# Designing a minibinder for a TfoX/Sxy family protein

The target is a TfoX/Sxy family protein from Actinomycetes.

Target sequence: MGDDTADRIRAMLPVPWREKAMFGGLSFMVDDKMLLNVRRGGDLLVRVDPERSEKLVAEHGVAVAEMGAGRSMGPSWLTVPAEQFAGDEQLRVWLDEALAFNRQAVAHPRRRR

Starting binder sequence: MSVREEFEKGLREALAKEGVTVTEEDIDNAWILNNSALPNHHFGDDNISVEDVDEEDLEEFEETSERIIAALVQYFKRRQEEEQQ

The two are predicted to dock like this:
């Protein structure tokens, strides 16, 4: 199940990526930033624009991700259950959200002089 | 101290206060998560000194680090408790 999801993502990503096992799942890295993590149970941890988080939660019935004891990871991190990306069109929606935000966050801080 | 070293120090201190043990791989992955969680930038050079980071980016780094560290401490604490069952 998790392997099938990863294969679908590999087939659909339109940009170079790297993979790294972490936190019990498989992270896909784009531009040296985490795009999403395929959890062992088959859910996705997806990084999205925090300004869109509330809308996405309401529209798709997903939730802000938590780590241990209900600790929120912040509005940029959504847990997407497998039923919310069962079809390739649905999965593409989530990939598009993640890729759009990934591009926005690409900036190297300038050194202070 | 570099931005990465500053984050790792904060995480290790928070974990120690809670009696939580982690691996070096856990620390490396925690940094990757934190750097990926910055809303408007990422550090391409994690050896950058904190003193060299623009005030606005440093503020973002500090806020993100506090949130991510808090979340990770709870995650690792729960993981450790489950291993003791």
């Amino acid at each position: 199940m998790g392997d099938d999801t990863a294969d679908r993502i590999r087939a659909m990503l339109p940009v170079p990526w790297r993979e790294k096992a972490m936190f019990g799942g498989l992270s896909f890295m784009v531009d040296d930033k985490m795009l999403l993590n395929v959890r062992r149970g088959g859910d996705l941890l997806v990084r999205v624009d925090p300004e869109r988080s509330e809308k996405l939660v309401a529209e798709h019935g997903v939730a802000v991700a938590e780590m241990g004891a209900g600790r929120s990871m912040g509005p940029s991190w959504l847990t997407v259950p497998a039923e919310q990306f069962a079809g390739d069109e649905q999965l593409r929606v989530w990939l598009d959200e993640a890729l759009a935000f990934n591009r926005q966050a690409v900036a190297h801080p300038r050194r202070r002089r | 101290m570099s931005v990465r070293e500053e984050f790792e120090k904060g995480l290790r201190e928070a974990l120690a206060k809670e009696g939580v043990t982690v691996t070096e791989e856990d620390i490396d992955n925690a940094w990757i998560l934190n750097n990926s969680a910055l809303p408007n930038h990422h550090f391409g050079d994690d050896n950058i000194s904190v003193e060299d980071v623009d005030e606005e980016d440093l503020e973002e780094f500090e806020e993100t680090s506090e949130r991510i560290i808090a979340a990770l401490v709870q995650y690792f604490k729960r993981r450790q408790e489950e291993e003791q069952q």

Nothing here is measured: every structure and outcome is a computed prediction.

## Step 1

Does D57R reduce binding to the target? No, predicted binding holds. In the binder's third helix, Asp57 only grazes target Pro109 and Arg110, and arginine merely brushes target Ala107, so little seems at stake in this pose. Binder Leu38 loses its backbone hydrogen bond to target Arg47. The starting design remains the template, the best design so far, on which each step builds.

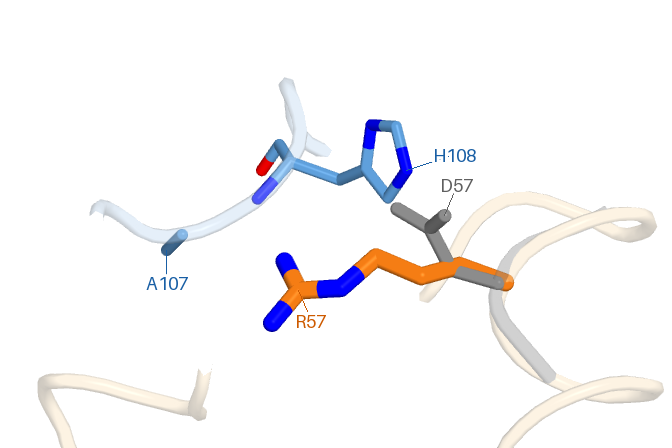
D57R near target Ala107 and His108, with the old binder overlaid on the new pose, the old side chain gray, the new one orange and target residues blue. Dashes in these pictures mark polar contacts in a single prediction; a bond that most other predictions lack is treated as absent in the text.

## Step 2

Does E55K favour binding or disfavour it? Neither, the prediction suggests. This third-helix position makes no lasting target contact as glutamate or lysine, which probably explains why reversing its charge is tolerated. The template stays as it is.

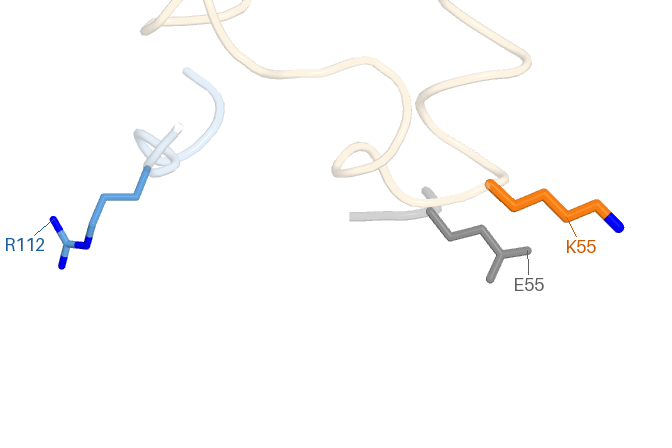
E55K, shown with target Arg112.

## Step 3

Do S36Y and D52T raise, lower or preserve binding? They lower predicted binding sharply and are dropped. Ser36, in the binder's second helix, rests against target Met34 and hydrogen-bonds to its backbone, while its own backbone bonds to target Arg47. Binder Asp52, in a loop, has no stable contact. The variant cannot be placed reliably. Tyrosine may be too large for the serine's niche, though the two replacements are not tested apart.

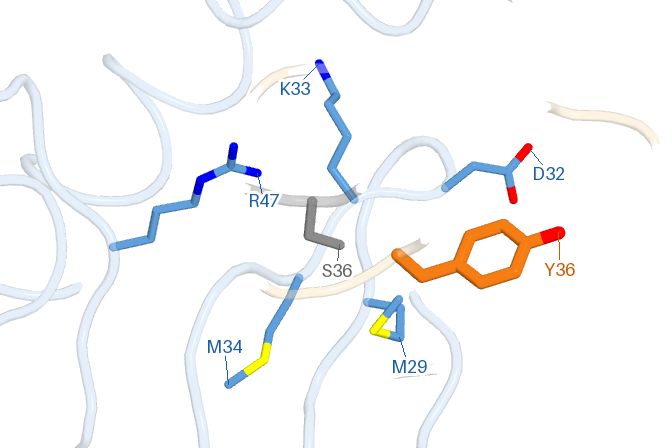
S36Y among target Met29, Lys33, Met34 and Arg47.

## Step 4

How is binding affected by A70E and Q74E? Hardly at all, as modelled. On the binder's third helix, Glu70 forms a salt bridge with target Arg71 where alanine simply packed, and Glu74 touches target Ala69 as well as Gly68. Exposed charge pairs often barely repay the cost of shedding water, which may apply here. Neither replacement is kept.

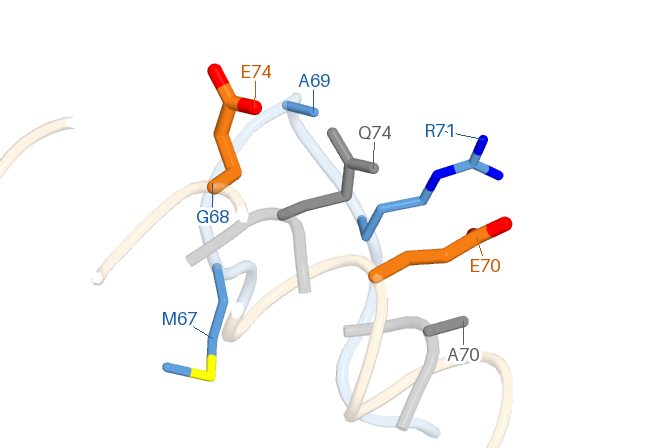
A70E and Q74E beside target Gly68, Ala69 and Arg71.

## Step 5

Could N29D with L38M weaken the interaction? Unlikely; it is predicted to stay similar. Binder residue 29 trades a hydrogen bond to target Lys20 for a salt bridge and still lies against target Met22 and Phe23. Binder Met38 keeps leucine's backbone bond to target Arg47.

Binder Glu25 also displaces Asp28 as a partner for that lysine, and binder Pro39 meets target Pro50. The charge pairs seem reshuffled without net benefit, and the template is unchanged.

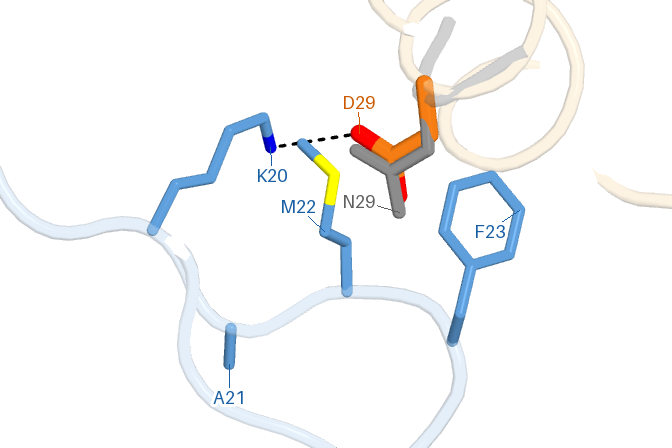
N29D with target Lys20, Met22 and Phe23.

## Step 6

Does the variant with A37I and R67S lose affinity? Yes, predicted affinity falls, and the pair is set aside. In the template, binder Ala37 sits against target Trp77 and binder Arg67 against target Met73. Branched isoleucine might crowd the tryptophan, or serine might be too short to reach the methionine. With no dependable pose for the variant, the cause stays open.

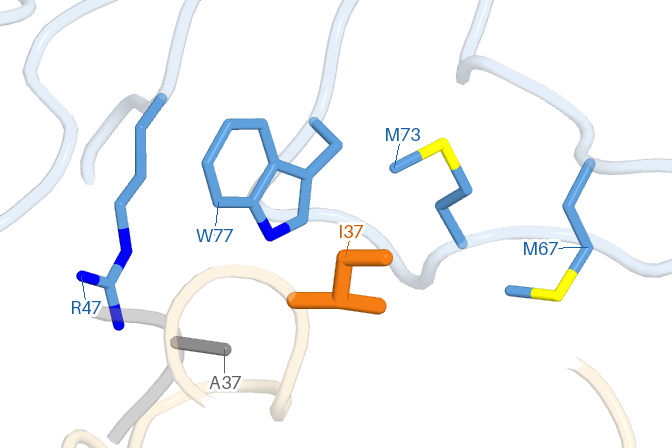
A37I among target Arg47, Met67, Met73 and Trp77.

## Step 7

Does L33F reduce binding? No, computed binding holds steady. Leu33, in the binder's second helix, nestles against target Phe23, Met67 and Met73. Phenylalanine keeps these and adds target Met34 and Leu45, while binder Asp57 meets target His108. This hydrophobic patch apparently has room for a ring but is served just as well by leucine, which stays.

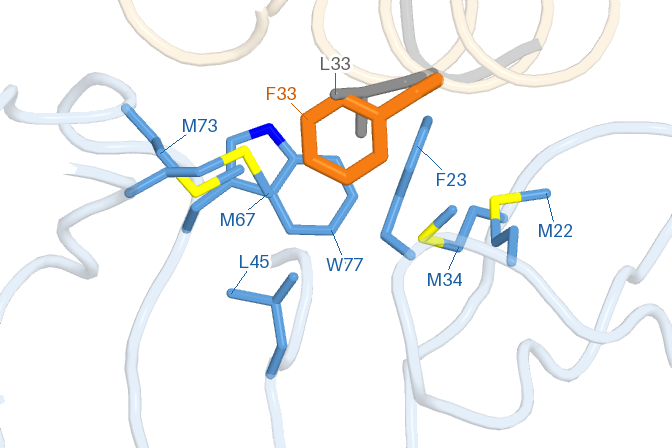
L33F amid target Phe23, Met34, Leu45, Met67 and Met73.

## Step 8

Do E25I and Q74Y favour binding or disfavour it? Neither, as predicted. Binder Glu25 only skims target Lys20, and isoleucine finds no regular partner. Binder Tyr74 extends glutamine's contact from target Gly68 to Ala69, small residues that probably offer a ring little to bury against. Elsewhere, binder Ile48 reaches target Pro109 and binder Leu72 leaves target Met67. The template stands.

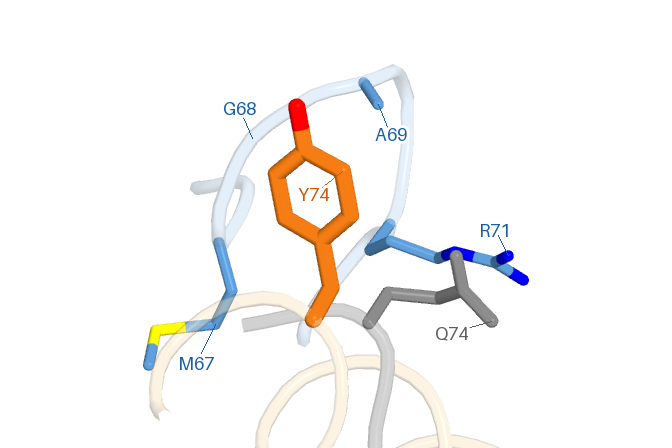
Q74Y alongside target Met67, Gly68, Ala69 and Arg71.

## Step 9

Do S36Y and A37Y raise, lower or preserve binding? They lower it greatly in the prediction, and neither is retained. The binder's small Ser36 and Ala37 fit against target Met34 and Trp77, respectively. Two bulky rings plausibly hold the second helix off this surface, although the variant's placement is too uncertain to confirm it.

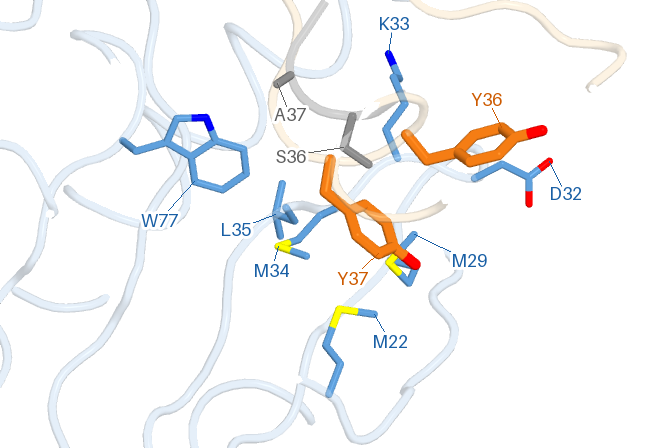
S36Y and A37Y, with the variant overlaid on the earlier design's pose, near target Met29, Met34 and Trp77.

## Step 10

How does H41T affect binding? Predicted binding scarcely changes. His41, in a binder loop, leans on target Pro109, whereas threonine makes no persistent contact. Binder Tyr75 meanwhile gains a hydrogen bond to the backbone of target Phe23. Either the proline contact is worth little here or the new bond offsets its loss. The template keeps histidine.

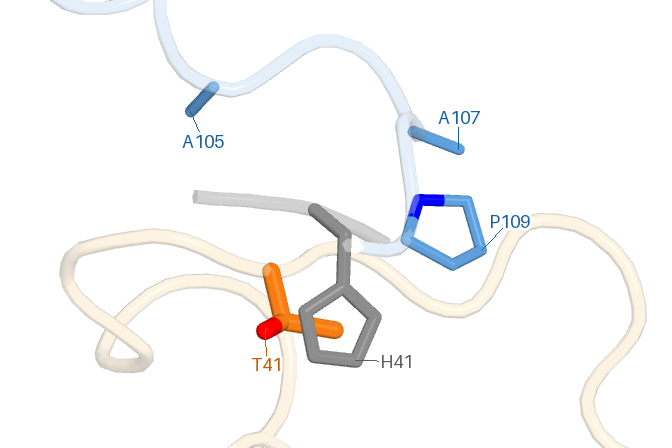
H41T near target Ala105, Ala107 and Pro109.

## Step 11

Could N29D with Y75P weaken the interaction? Yes, it is expected to, so the pair is discarded. Binder Asn29 hydrogen-bonds to target Lys20, and binder Tyr75 lies against target Phe23 and Met67. No trustworthy pose emerges for the variant. Since N29D is tolerated in step 5, suspicion falls on proline, which removes the aromatic ring and may distort the third helix.

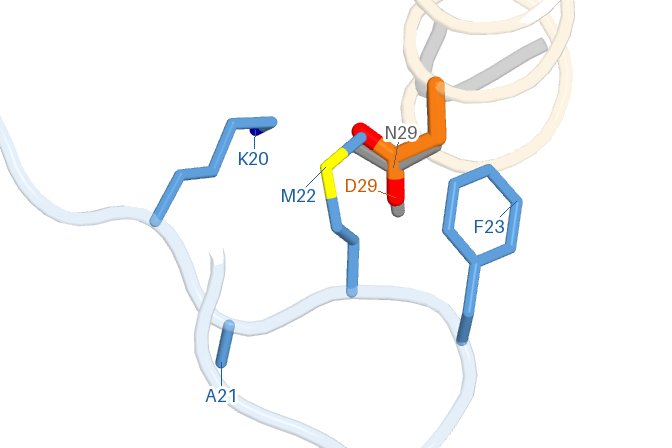
N29D beside target Lys20, Ala21, Met22 and Phe23.

## Step 12

Does the variant with H41I and D54E lose affinity? No, it gains predicted affinity and becomes the template. Binder Ile41 touches target Pro109, as histidine did. Where the binder's loop residue Asp54 only rested against target Arg110, the longer glutamate adds a salt bridge, and their backbones hydrogen-bond.

Binder Glu56 also pairs with target Arg110, while target Arg111 gains a salt bridge from binder Asp45 and packing from binder Ile48. Binder Asp28 loses its bridge to target Lys20. A closer match between binder acids and the target's arginine-rich tail may explain the gain, but neither replacement can be credited alone.

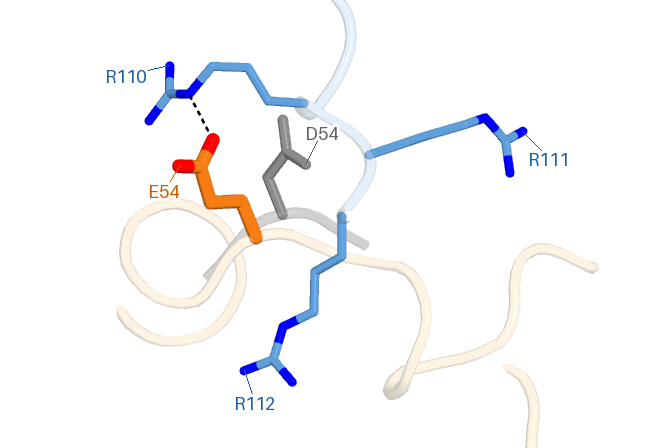
D54E with target Arg110, Arg111 and Arg112.

## Step 13

Do S36Y and H42Y reduce binding? Yes, modelled binding drops steeply, and the template is kept. Binder His42 touches target Lys33 and shares a backbone hydrogen bond with target Ala107, while binder Ser36 bonds to target Met34 and Arg47. The variant has no reliable pose. Every pairing containing S36Y has fared much worse, suggesting that bulk at position 36 is the shared problem.

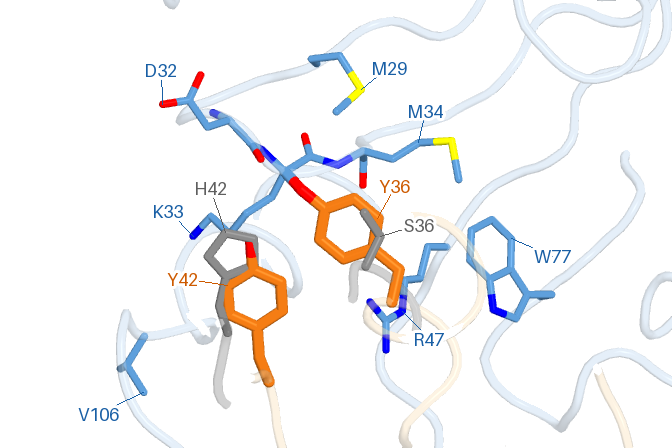
S36Y and H42Y among target Lys33, Met34, Arg47 and Val106.

## Step 14

Does D57S favour binding or disfavour it? It disfavours predicted binding, so aspartate stays. In the current template, binder Asp57 touches target Pro109 and holds target Arg110 through a salt bridge and a hydrogen bond to its backbone. Serine only grazes target His108, and binder Asp45, Ile48 and Glu54 lose contacts with the tail too. Unlike in step 1, the aspartate is now closely engaged, which probably explains why removing it matters.

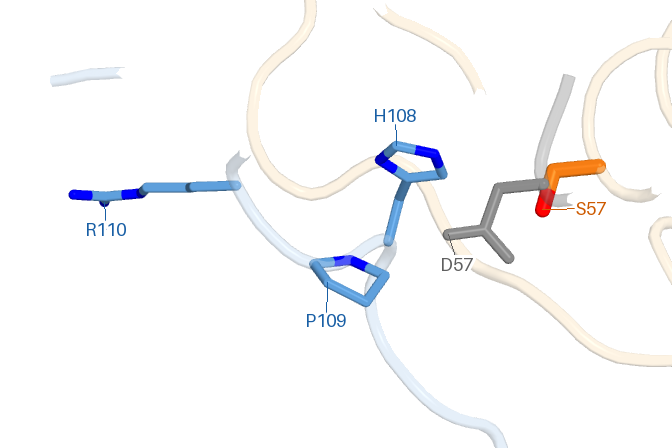
D57S near target His108, Pro109 and Arg110.

## Step 15

Do L72M and Q74E raise, lower or preserve binding? They preserve it, by prediction. Binder Met72 keeps leucine's contact with target Phe23 but loses Met67. Binder residue 74 shifts from target Ala69 to Gly68 while staying against Arg71, and binder Asp28 regains its bridge to target Lys20. These exchanges appear to balance, and neither replacement is adopted.

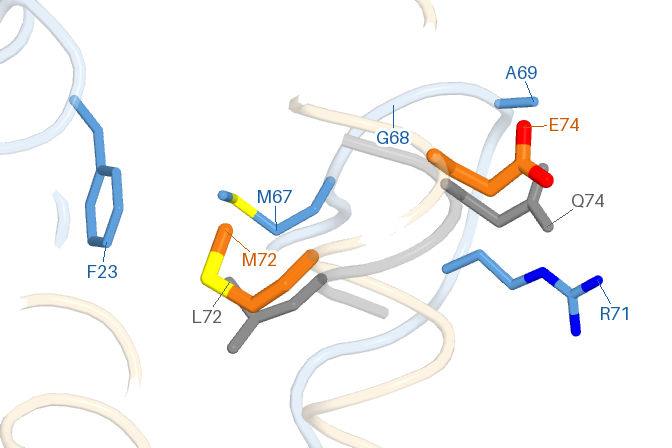
L72M and Q74E with target Phe23, Met67, Gly68 and Arg71.

## Step 16

How is binding affected by I41Y? Negatively, in the model, so isoleucine remains. The binder's tyrosine lies against target His108 instead of Pro109, and binder Glu56 loses its salt bridge to target Arg110. Threonine gives up the proline contact harmlessly in step 10, so the cost may come from the large ring disturbing the tail's present arrangement.

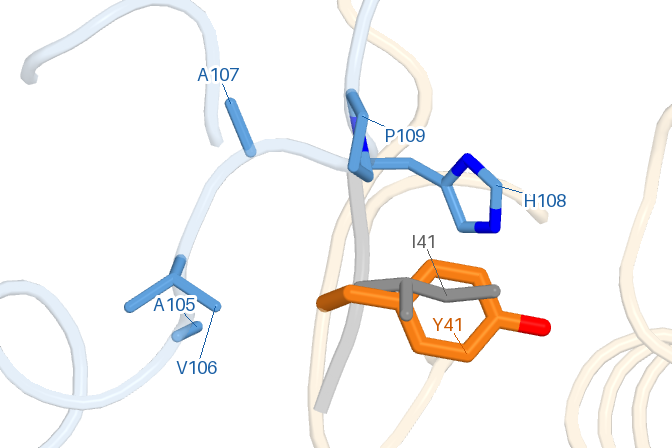
I41Y beside target Ala107, His108 and Pro109.

## Step 17

Could R78E weaken the interaction? Unlikely; it is predicted to strengthen it, and the variant becomes the template. Arg78, late in the binder's third helix, hardly reaches target Gly68. Glutamate settles against that glycine and hydrogen-bonds to the backbone of target Ala69. A carboxylate can accept a bond from a backbone amide, which may suit this loop. Binder Asp28 also recovers its bridge to target Lys20, while binder Arg67 loses a bond to the backbone of target Met73.

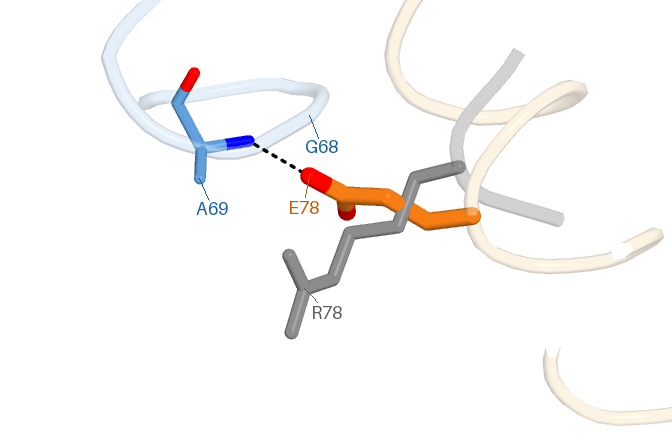
R78E next to target Gly68 and Ala69.

## Step 18

Does the variant with A37S and E54S lose affinity? No, predicted affinity rises greatly, making this the new template. Binder Ser37 hydrogen-bonds to target Trp77, where alanine only packed. Binder Glu54, by now resting against target Arg111, gives way to a serine against target Arg110.

Binder Ile32 and Leu33 gain contacts with target Met34 and Met67, respectively, while binder Ser36 loses touch with the tryptophan. A small hydroxyl at position 37 may seat the second helix better without crowding it, but the share of each replacement is unknown.

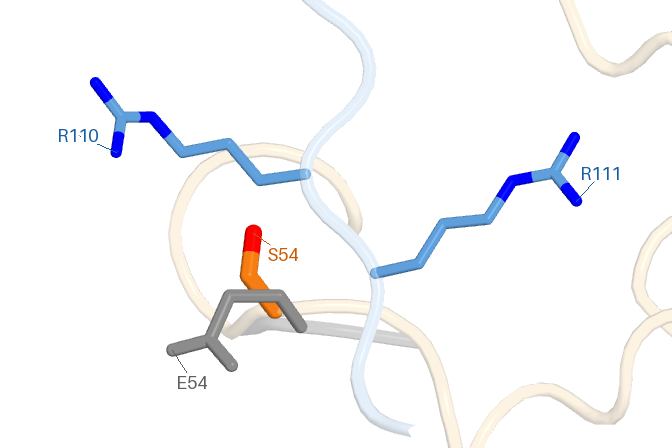
E54S with target Arg110 and Arg111.

## Step 19

Do I32L and D52W reduce binding? No, computed binding holds. Binder Leu32 keeps isoleucine's contacts with target Lys20 and Met22 but loses Met29 and Met34. Binder residue 52 bonds to target Arg112 backbone to backbone in both designs, so its side chain may matter little. New hydrogen bonds from binder Asn29 and His42 to the backbones of target Ala21 and Ala107, respectively, may offset the lost packing. The template is unchanged.

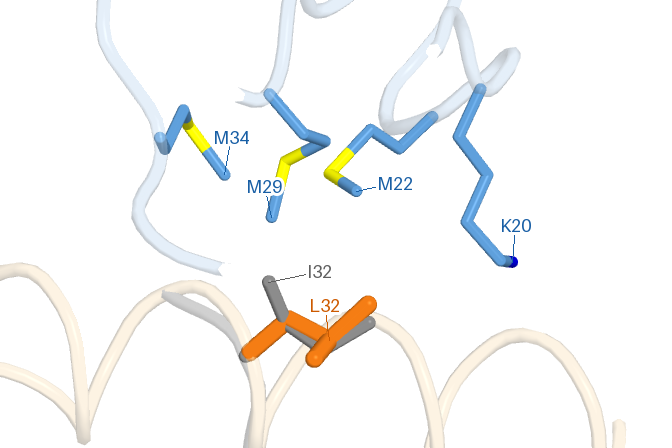
I32L among target Lys20, Met22, Met29 and Met34.

## Which design comes out best?

The template from step 18 does, with far better predicted binding than the start and a confidently modelled interface. It differs from the start by A37S, H41I, D54S and R78E.

Final binder sequence: MSVREEFEKGLREALAKEGVTVTEEDIDNAWILNNSSLPNIHFGDDNISVEDVSEEDLEEFEETSERIIAALVQYFKERQEEEQQ

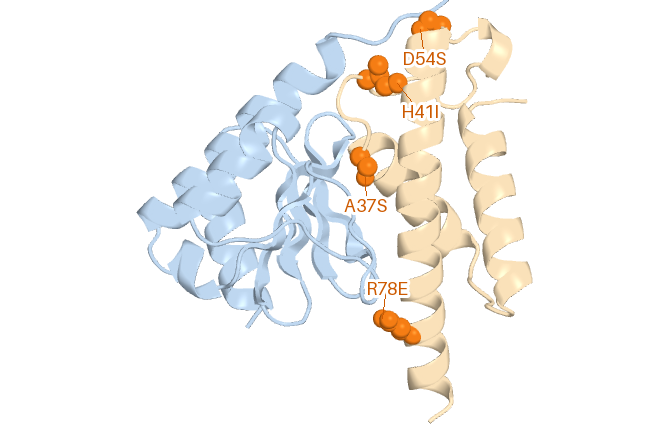
The final complex, with the target pale blue, the binder pale orange and side chains that differ from the start as orange spheres.

## What does this target want from a binder?

The predictions favour hydrophobic side chains at binder positions 32, 33, 72, 75 and 76, covering target Phe23 and the surrounding methionines, with a polar residue at binder position 29 for target Lys20. They favour small hydrogen-bonding residues at binder positions 36 and 37, where serines meet target Met34 and Trp77.

Around this core, they favour an acid at binder position 57 for target Arg110 once the tail is engaged, and another at 78 for the target backbone at Ala69. Binder Ile41 and Ser54 also line the tail, though each arrives with another replacement.

They argue against tyrosine at binder position 41 and, on the evidence of paired replacements, against bulk at 36 or 37 and proline at 75. Extra contacts alone, as at binder positions 33, 70 and 74, bring no clear predicted gain.